Which side chains suit a nanobody on this strand-and-loop face of a bacterial acyltransferase?

The target is a bacterial acyltransferase, and the patch in question is chemically mixed. Greasy strand residues sit beside an exposed tryptophan, while lysine, arginine and acidic side chains crowd the same small area. A binder has to cover the greasy part without leaving charges unpaired or pushed against their own kind. Every structure and every ranking below is computed, with no experiment behind it, so whether any of these designs really binds is unknown.

Target sequence: MHFKTTNEIIVKRKLGHVGKNVDVRPHVFLSGTKNIFISDNVTIRHECSINAPSGKDTKEGKVYIEDNVLIAQYVIITSNLHQFKNPNIPVSNQSETAKTVRIKKGAWIGARAIILPGVTIGENSIVGAGAVVTKDVPPMAIVGGVPAKLLKYRDSGELE
Starting nanobody, numbered straight along the chain: QVQLQESGGGLVQAGGSLRLSCAASGNTFNILEMGWYRQAPGKERELVAGITMAGNTRYADSVKGRFTISRDNAKNTVYLQMNSLKPEDTAVYYCAVDKLAGEGGSEIIDYWGQGTQVTVSS

Computed backbone of the complex, before any changes:
Amino acid sequence: MHFKTTNEIIVKRKLGHVGKNVDVRPHVFLSGTKNIFISDNVTIRHECSINAPSGKDTKEGKVYIEDNVLIAQYVIITSNLHQFKNPNIPVSNQSETAKTVRIKKGAWIGARAIILPGVTIGENSIVGAGAVVTKDVPPMAIVGGVPAKLLKYRDSGELE
Amino acid sequence: QVQLQESGGGLVQAGGSLRLSCAASGNTFNILEMGWYRQAPGKERELVAGITMAGNTRYADSVKGRFTISRDNAKNTVYLQMNSLKPEDTAVYYCAVDKLAGEGGSEIIDYWGQGTQVTVSS
């Protein structure tokens, strides 16, 4: 729930939603804030970038960060991507596509990871530092590498 | 290399309490999760409790409500407070650590302590 500076308080008011006990550390860049939804007990550490479509509420391209998520420093999360389906047109001239990103409760995103459009990060999963996540991460999975691959499932046990 | 130093085991009467400690030292970069496993004679090693470096905890059903895992981030140390101990809790308790390794974080390496005996008498 707590932003640490006056500038962070102003950014909090622009979000689509922000829950209780949210800690957004300095130098976090947020774009498309009306399409970014942060639930309870979320920490977003220094120098992260979260990019959603700007301006209007969109049907797609939301970024949802659910309860108890920790996002470590220098993480990039984007729900926005340039289209490149037409090879006869330069990428910069093709329309952008937005695909919702959802980081489900209890997930931990390691430092310098990149979460690409349309990805769901499953409950209580761990994304290893430096990973580039191009596909959904199952619940309880640990993924790592570029592109991220399943490394193991966390041992079973009741969470909390 | 990560070195794990366990302490706090021993003999205790049923209903009593013990506190286990496990300190990690050496190359502790990219530790993901620390925790406790136990192995009783003739049984397989099983998870007791775990805690991620993000602070999320997990417990085996058999210890939930009686055991509490916690950590001290400054010391790279995890603790297991064991209350309301039962004879069935008698086992060797092992500290374990998962660490991300390999080029680009593409592997996981597990480290294990020597184990510490916990004996609960009736």

In the starting model, the binder's L32 (CDR1) and I108 (CDR3) cover the target's I142, and I108 also reaches L151 and K152. E33 (CDR1) forms a salt bridge with the target's R154, and D98 (CDR3) forms one with K152. CDR2 lies over W108 and L70. Each step below is compared with the incumbent, the best design so far.

The first step joins two CDR2 substitutions, T52I + R58I. T52 packs on the target's W108. R58 packs on M140 and R154 and hydrogen-bonds to the backbone of D155, but its positive charge sits close to that of R154. The calculation favors the pair, a plain predicted gain, and it becomes the incumbent. I52 still packs on W108, I58 packs on N124 and R154, and the pose shifts so that the binder's Y37 and R45 both reach G157. Removing the like charge beside R154 probably helps, though the two substitutions are not separated.

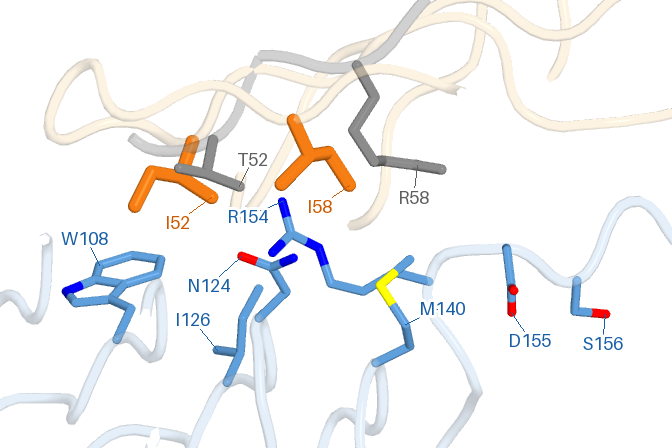
Close-up of T52I and R58I near the target's W108, N124, M140 and R154, with old side chains gray, new ones orange and target residues blue. Throughout, dashed lines are the polar contacts of just the one model drawn; the discussion ignores those that don't recur across predictions.

Next comes L32Y + L100G. L32 packs on the target's I142, and L100, in CDR3, just grazes G128, A129 and L151. This is a large predicted loss: the model no longer settles on a dependable placement, and the incumbent stays. Both substitutions give up aliphatic surface, which may be the trouble, but the step cannot say which one matters.

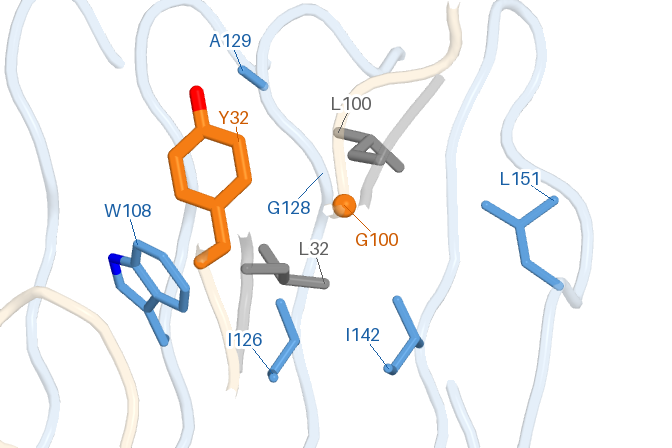
Close-up of L32Y and L100G, laid onto the earlier pose, near the target's W108, G128, I142 and L151.

The following step is E33N + S106G. E33 holds the salt bridge to the target's R154, while S106 (CDR3) only brushes G145 and L151. The calculation strongly disfavors the pair, again with no trustworthy pose, so the incumbent is unchanged. Asparagine carries no charge to pair with R154, a likely reason, although S106G changes at the same time.

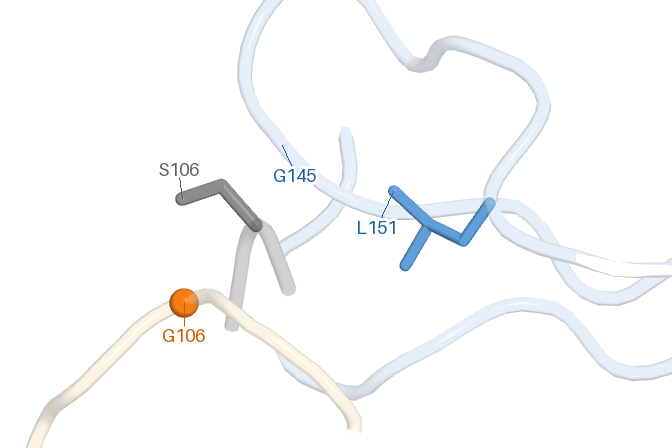
Close-up of S106G, laid onto the earlier pose, near the target's G145 and L151.

I108W is tried alone. I108 packs on the target's I142, L151 and K152, at the center of the greasy patch. The result is a large predicted loss, and the binding pose becomes unreliable. Tryptophan is greasy too, so bulk is the likelier problem than polarity. The incumbent remains.

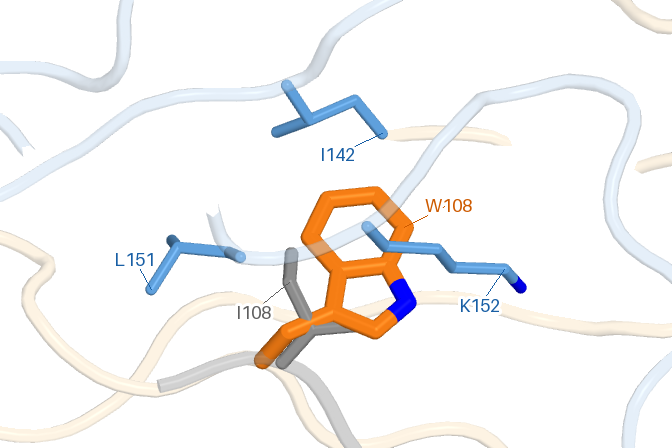
Close-up of I108W near the target's I142, L151 and K152.

E33W + I58W puts two large aromatics side by side in the sequence of edits, one in CDR1 and one in CDR2. E33 pairs with the target's R154, and I58 packs on N124 and R154. The pair falls far behind the incumbent, which is kept, and no pose can be relied on. Losing the acid opposite R154 is a plausible cause, but the share owed to I58W is unknown.

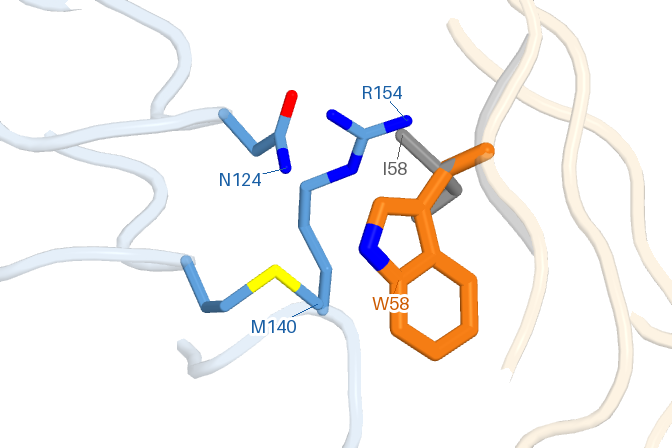
Close-up of I58W, laid onto the earlier pose, near the target's N124, M140 and R154.

L100R is a single substitution in CDR3. L100 makes only light contact with the target's G128, A129 and L151. Light contact or not, the predicted loss is large and the placement turns uncertain, leaving the incumbent in place. A long, positively charged side chain probably sits poorly against this small, nonpolar surface.

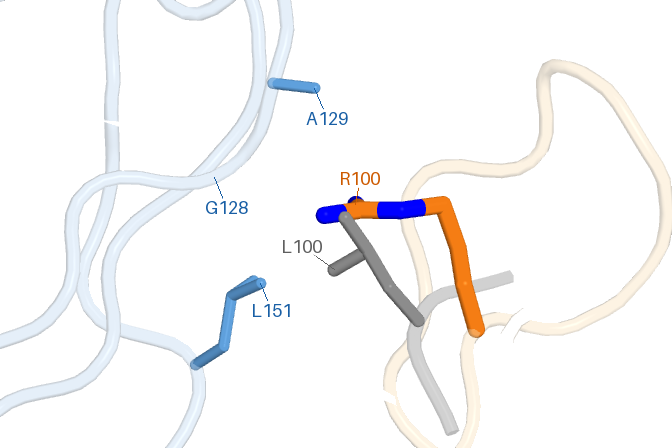
Close-up of L100R, laid onto the earlier pose, near the target's G128, A129 and L151.

Three substitutions come together in N56D + G105P + D110L. N56 (CDR2) skims the target's N68 and L70, and G105 (CDR3) skims G144, G145 and L151. D110 (CDR3) packs on K152 and forms a salt bridge with it, though E160, a like charge, is near. The trio is heavily disfavored, without a confident pose, and the incumbent stands. Leucine cannot offer K152 a charge or a hydrogen bond, which may contribute, but the blame cannot be divided.

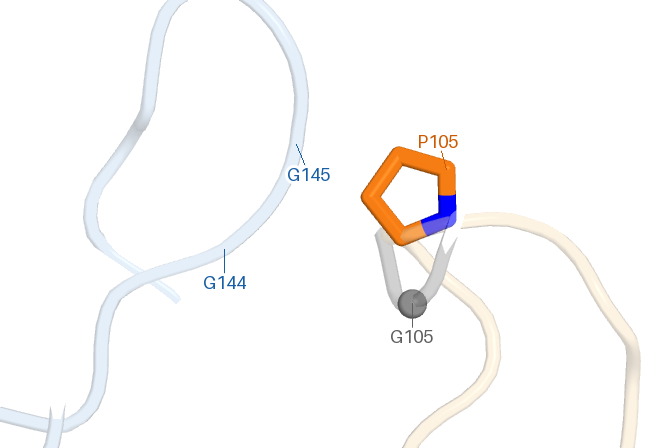
Close-up of G105P, laid onto the earlier pose, near the target's G144 and G145.

E33A tests the CDR1 acid by itself. E33 still has its salt bridge to the target's R154, and alanine keeps only a stub of the side chain. The predicted loss is large, the pose is no longer dependable, and the incumbent holds. Here nothing else changes, so the acid itself appears to matter, most likely through its charge pairing with R154.

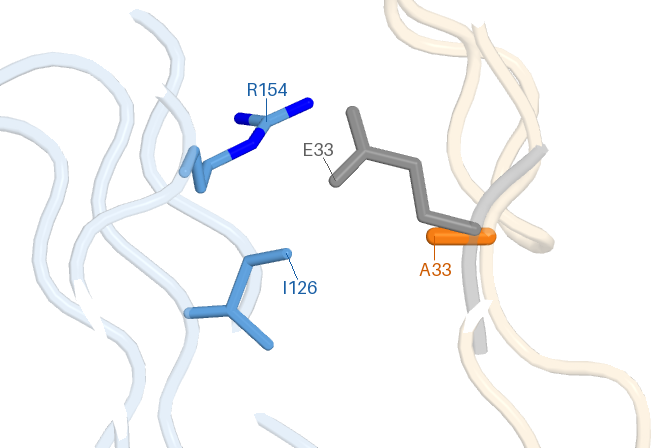
Close-up of E33A, laid onto the earlier pose, near the target's I126 and R154.

G105L adds a greasy side chain where G105 merely touches the target's G144, G145 and L151. The calculation disfavors it, a plain loss rather than a collapse, and the incumbent is retained. L105 gains only a light touch on A129. Meanwhile the pose shifts: Y37 swaps its hydrogen bond to the backbone of R154 for one to D155, and both Y37 and R45 leave G157. The added bulk may be what moves the binder.

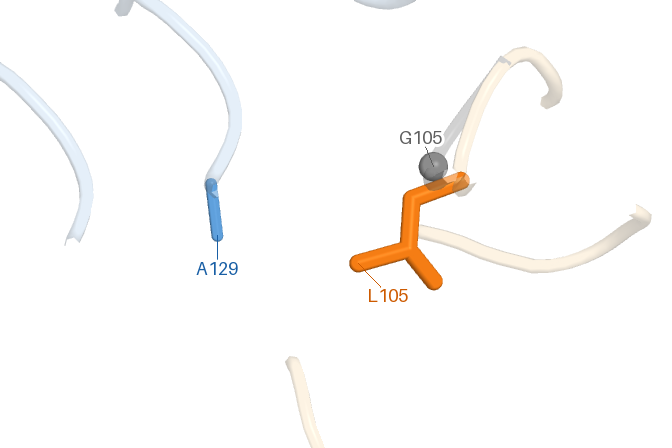
Close-up of G105L near the target's A129.

I108F returns to the central CDR3 position, where I108 packs on the target's I142, L151 and K152. Phenylalanine brings a large predicted loss and no settled pose, so the incumbent does not change. As with tryptophan here, an aromatic ring is probably too big or too flat for the space.

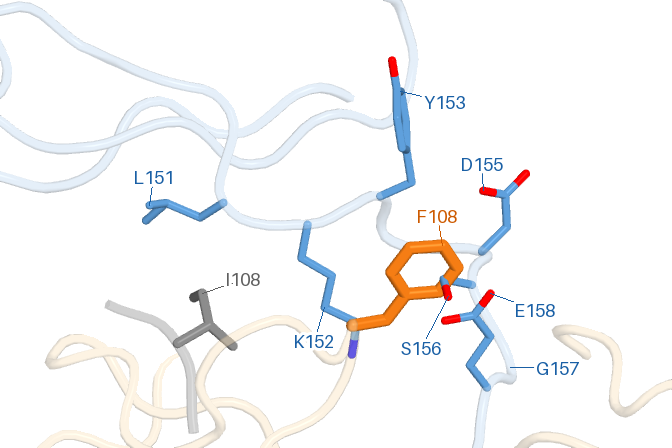
Close-up of I108F, laid onto the earlier pose, near the target's L151, K152, D155 and E158.

I108L keeps the same atoms' worth of grease in a different shape, facing the same I142, L151 and K152 of the target. This one is a plain predicted gain, and L108 enters the incumbent. It packs on the same three residues, so the contacts do not explain the improvement; a better fit of shape is only a guess.

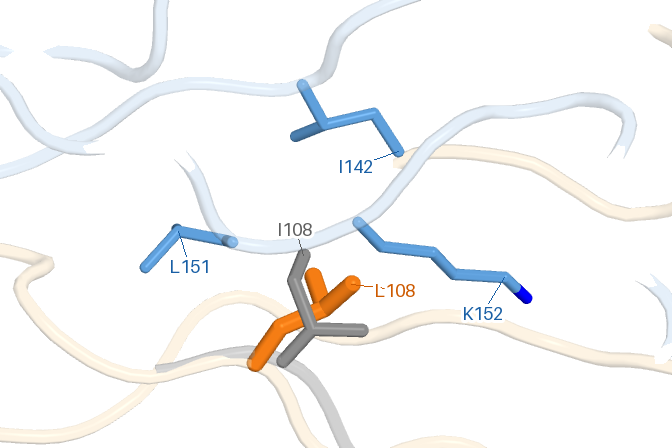
Close-up of I108L near the target's I142, L151 and K152.

G104E + S106W + L108I changes three CDR3 positions. G104 lightly touches the target's A129 and G145, S106 touches G144, G145 and L151, and L108 packs on I142, L151 and K152. The trio is a large predicted loss, and the incumbent stays. Yet E104 finds no steady partner, W106 packs on G145, and I108 keeps all three of L108's contacts. L100 does lose its packing on G128, but the contacts do not really account for so big a drop.

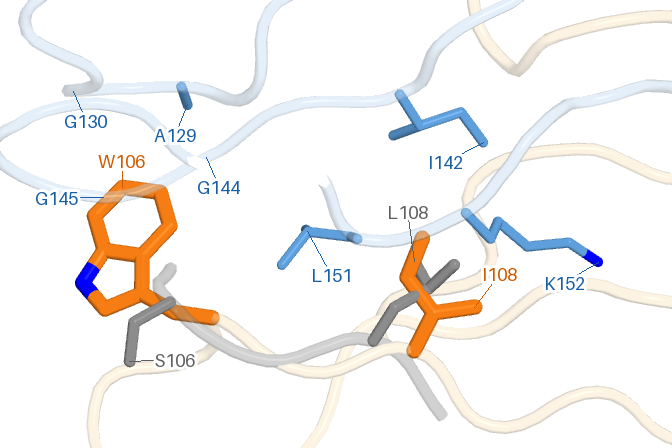
Close-up of S106W and L108I near the target's A129, I142, G145, L151 and K152.

T28I + L32I + D110T spans CDR1 and CDR3. T28 has no steady contact with the target, L32 packs on W108, and D110 has its salt bridge with K152. The calculation favors the set, a plain gain, and all three substitutions are carried forward. I28 still touches nothing steadily, I32 packs on I142, and T110 hydrogen-bonds to K152. Threonine thus keeps a polar link to the lysine without a full charge, but none of the three can be credited alone.

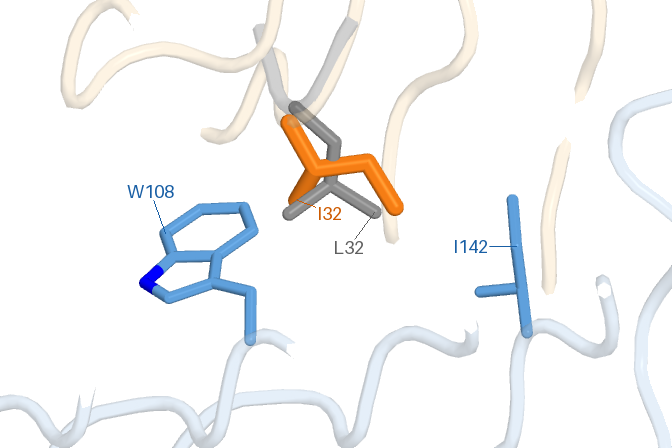
Close-up of L32I near the target's W108 and I142.

T57A + I58Y + G105F follows. T57 (CDR2) has no steady contact, I58 packs on the target's R154, and G105 grazes G144, G145 and L151. The set is far worse by prediction, its pose is not credible, and the incumbent is kept. Two aromatics replace smaller residues, so crowding is a reasonable suspicion, though not one this step can pin to either position.

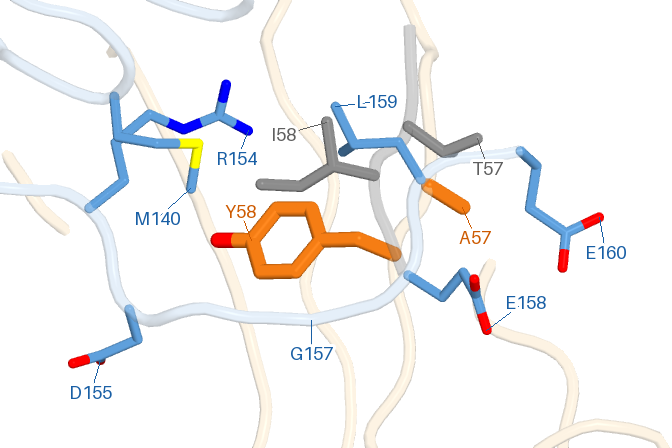
Close-up of T57A and I58Y near the target's M140, R154, D155 and E158.

N30G + D98N pairs a CDR1 residue that makes no steady contact with a CDR3 acid that packs on the target's K152 and forms a salt bridge with it. The predicted loss is large, and the incumbent survives. G30 still contacts nothing steadily, while N98 only brushes K152. The pose shifts, and Y37 and R45 lose G157. The missing negative charge opposite K152 is the likeliest reason.

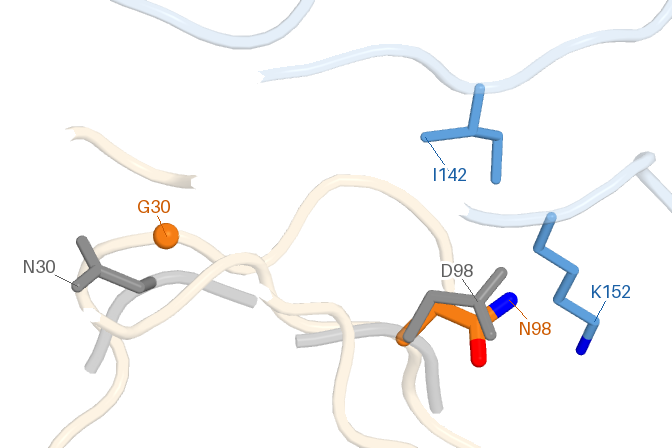
Close-up of N30G and D98N near the target's I142 and K152.

Last is N56R + I58R + D98Y. N56 grazes the target's N68 and L70, I58 packs on R154, and D98 pairs with K152. The calculation disfavors the trio by a plain margin, so it is not adopted. R56 actually gains hydrogen bonds to the backbone of N68 and G106, and Y98 still packs on K152. But R58 puts a like charge next to R154, and the K152 salt bridge is gone; these charge costs plausibly outweigh the new contacts.

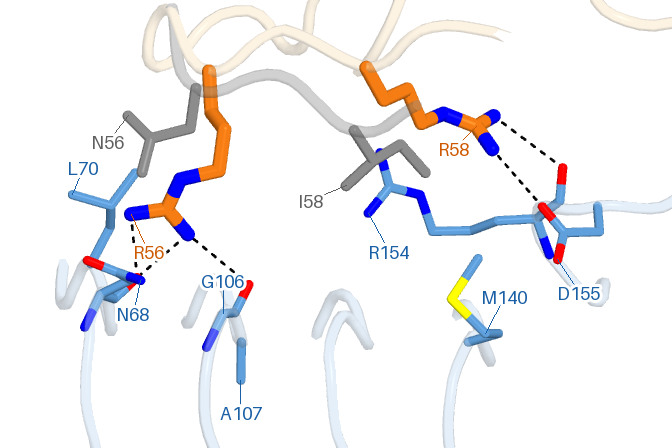
Close-up of N56R and I58R near the target's N68, L70, G106, R154 and D155.

The best design is therefore the incumbent set by T28I + L32I + D110T, which also carries T52I, R58I and I108L. Its predicted interface is confident, and it ranks far ahead of the start.

Final nanobody: QVQLQESGGGLVQAGGSLRLSCAASGNIFNIIEMGWYRQAPGKERELVAGIIMAGNTIYADSVKGRFTISRDNAKNTVYLQMNSLKPEDTAVYYCAVDKLAGEGGSELITYWGQGTQVTVSS

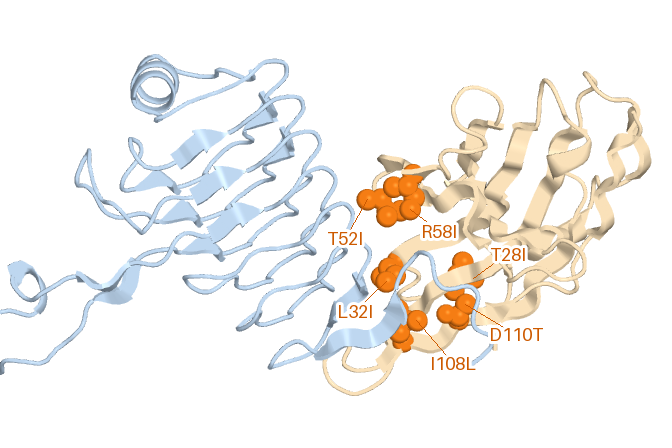
The whole final complex, with the target pale blue, the binder pale orange and the side chains that differ from the start shown as orange spheres.

What does this target want from a binder? The predictions favor an acid at 33 facing R154, where alanine alone is a large loss. They also favor an acid at 98 facing K152, though both replacements there came with other changes. At 108, over I142, L151 and K152, a mid-sized aliphatic works, with leucine ahead of isoleucine and the aromatics W and F strongly disfavored. L100 is best left greasy, since arginine alone costs a lot. Isoleucine at 32, 52 and 58 belongs to the best design, but always arrived in company; at 58, arginine, tryptophan and tyrosine appear only in losing combinations. Position 110 seems to need something polar for K152: threonine sits in a winning set, leucine in a losing one. G105 is best left small, as leucine alone is a loss and proline and phenylalanine appear only in losing sets. The broad things to avoid are positive charge near R154, loss of the acids that pair with R154 and K152, and extra bulk in the tight central part of CDR3.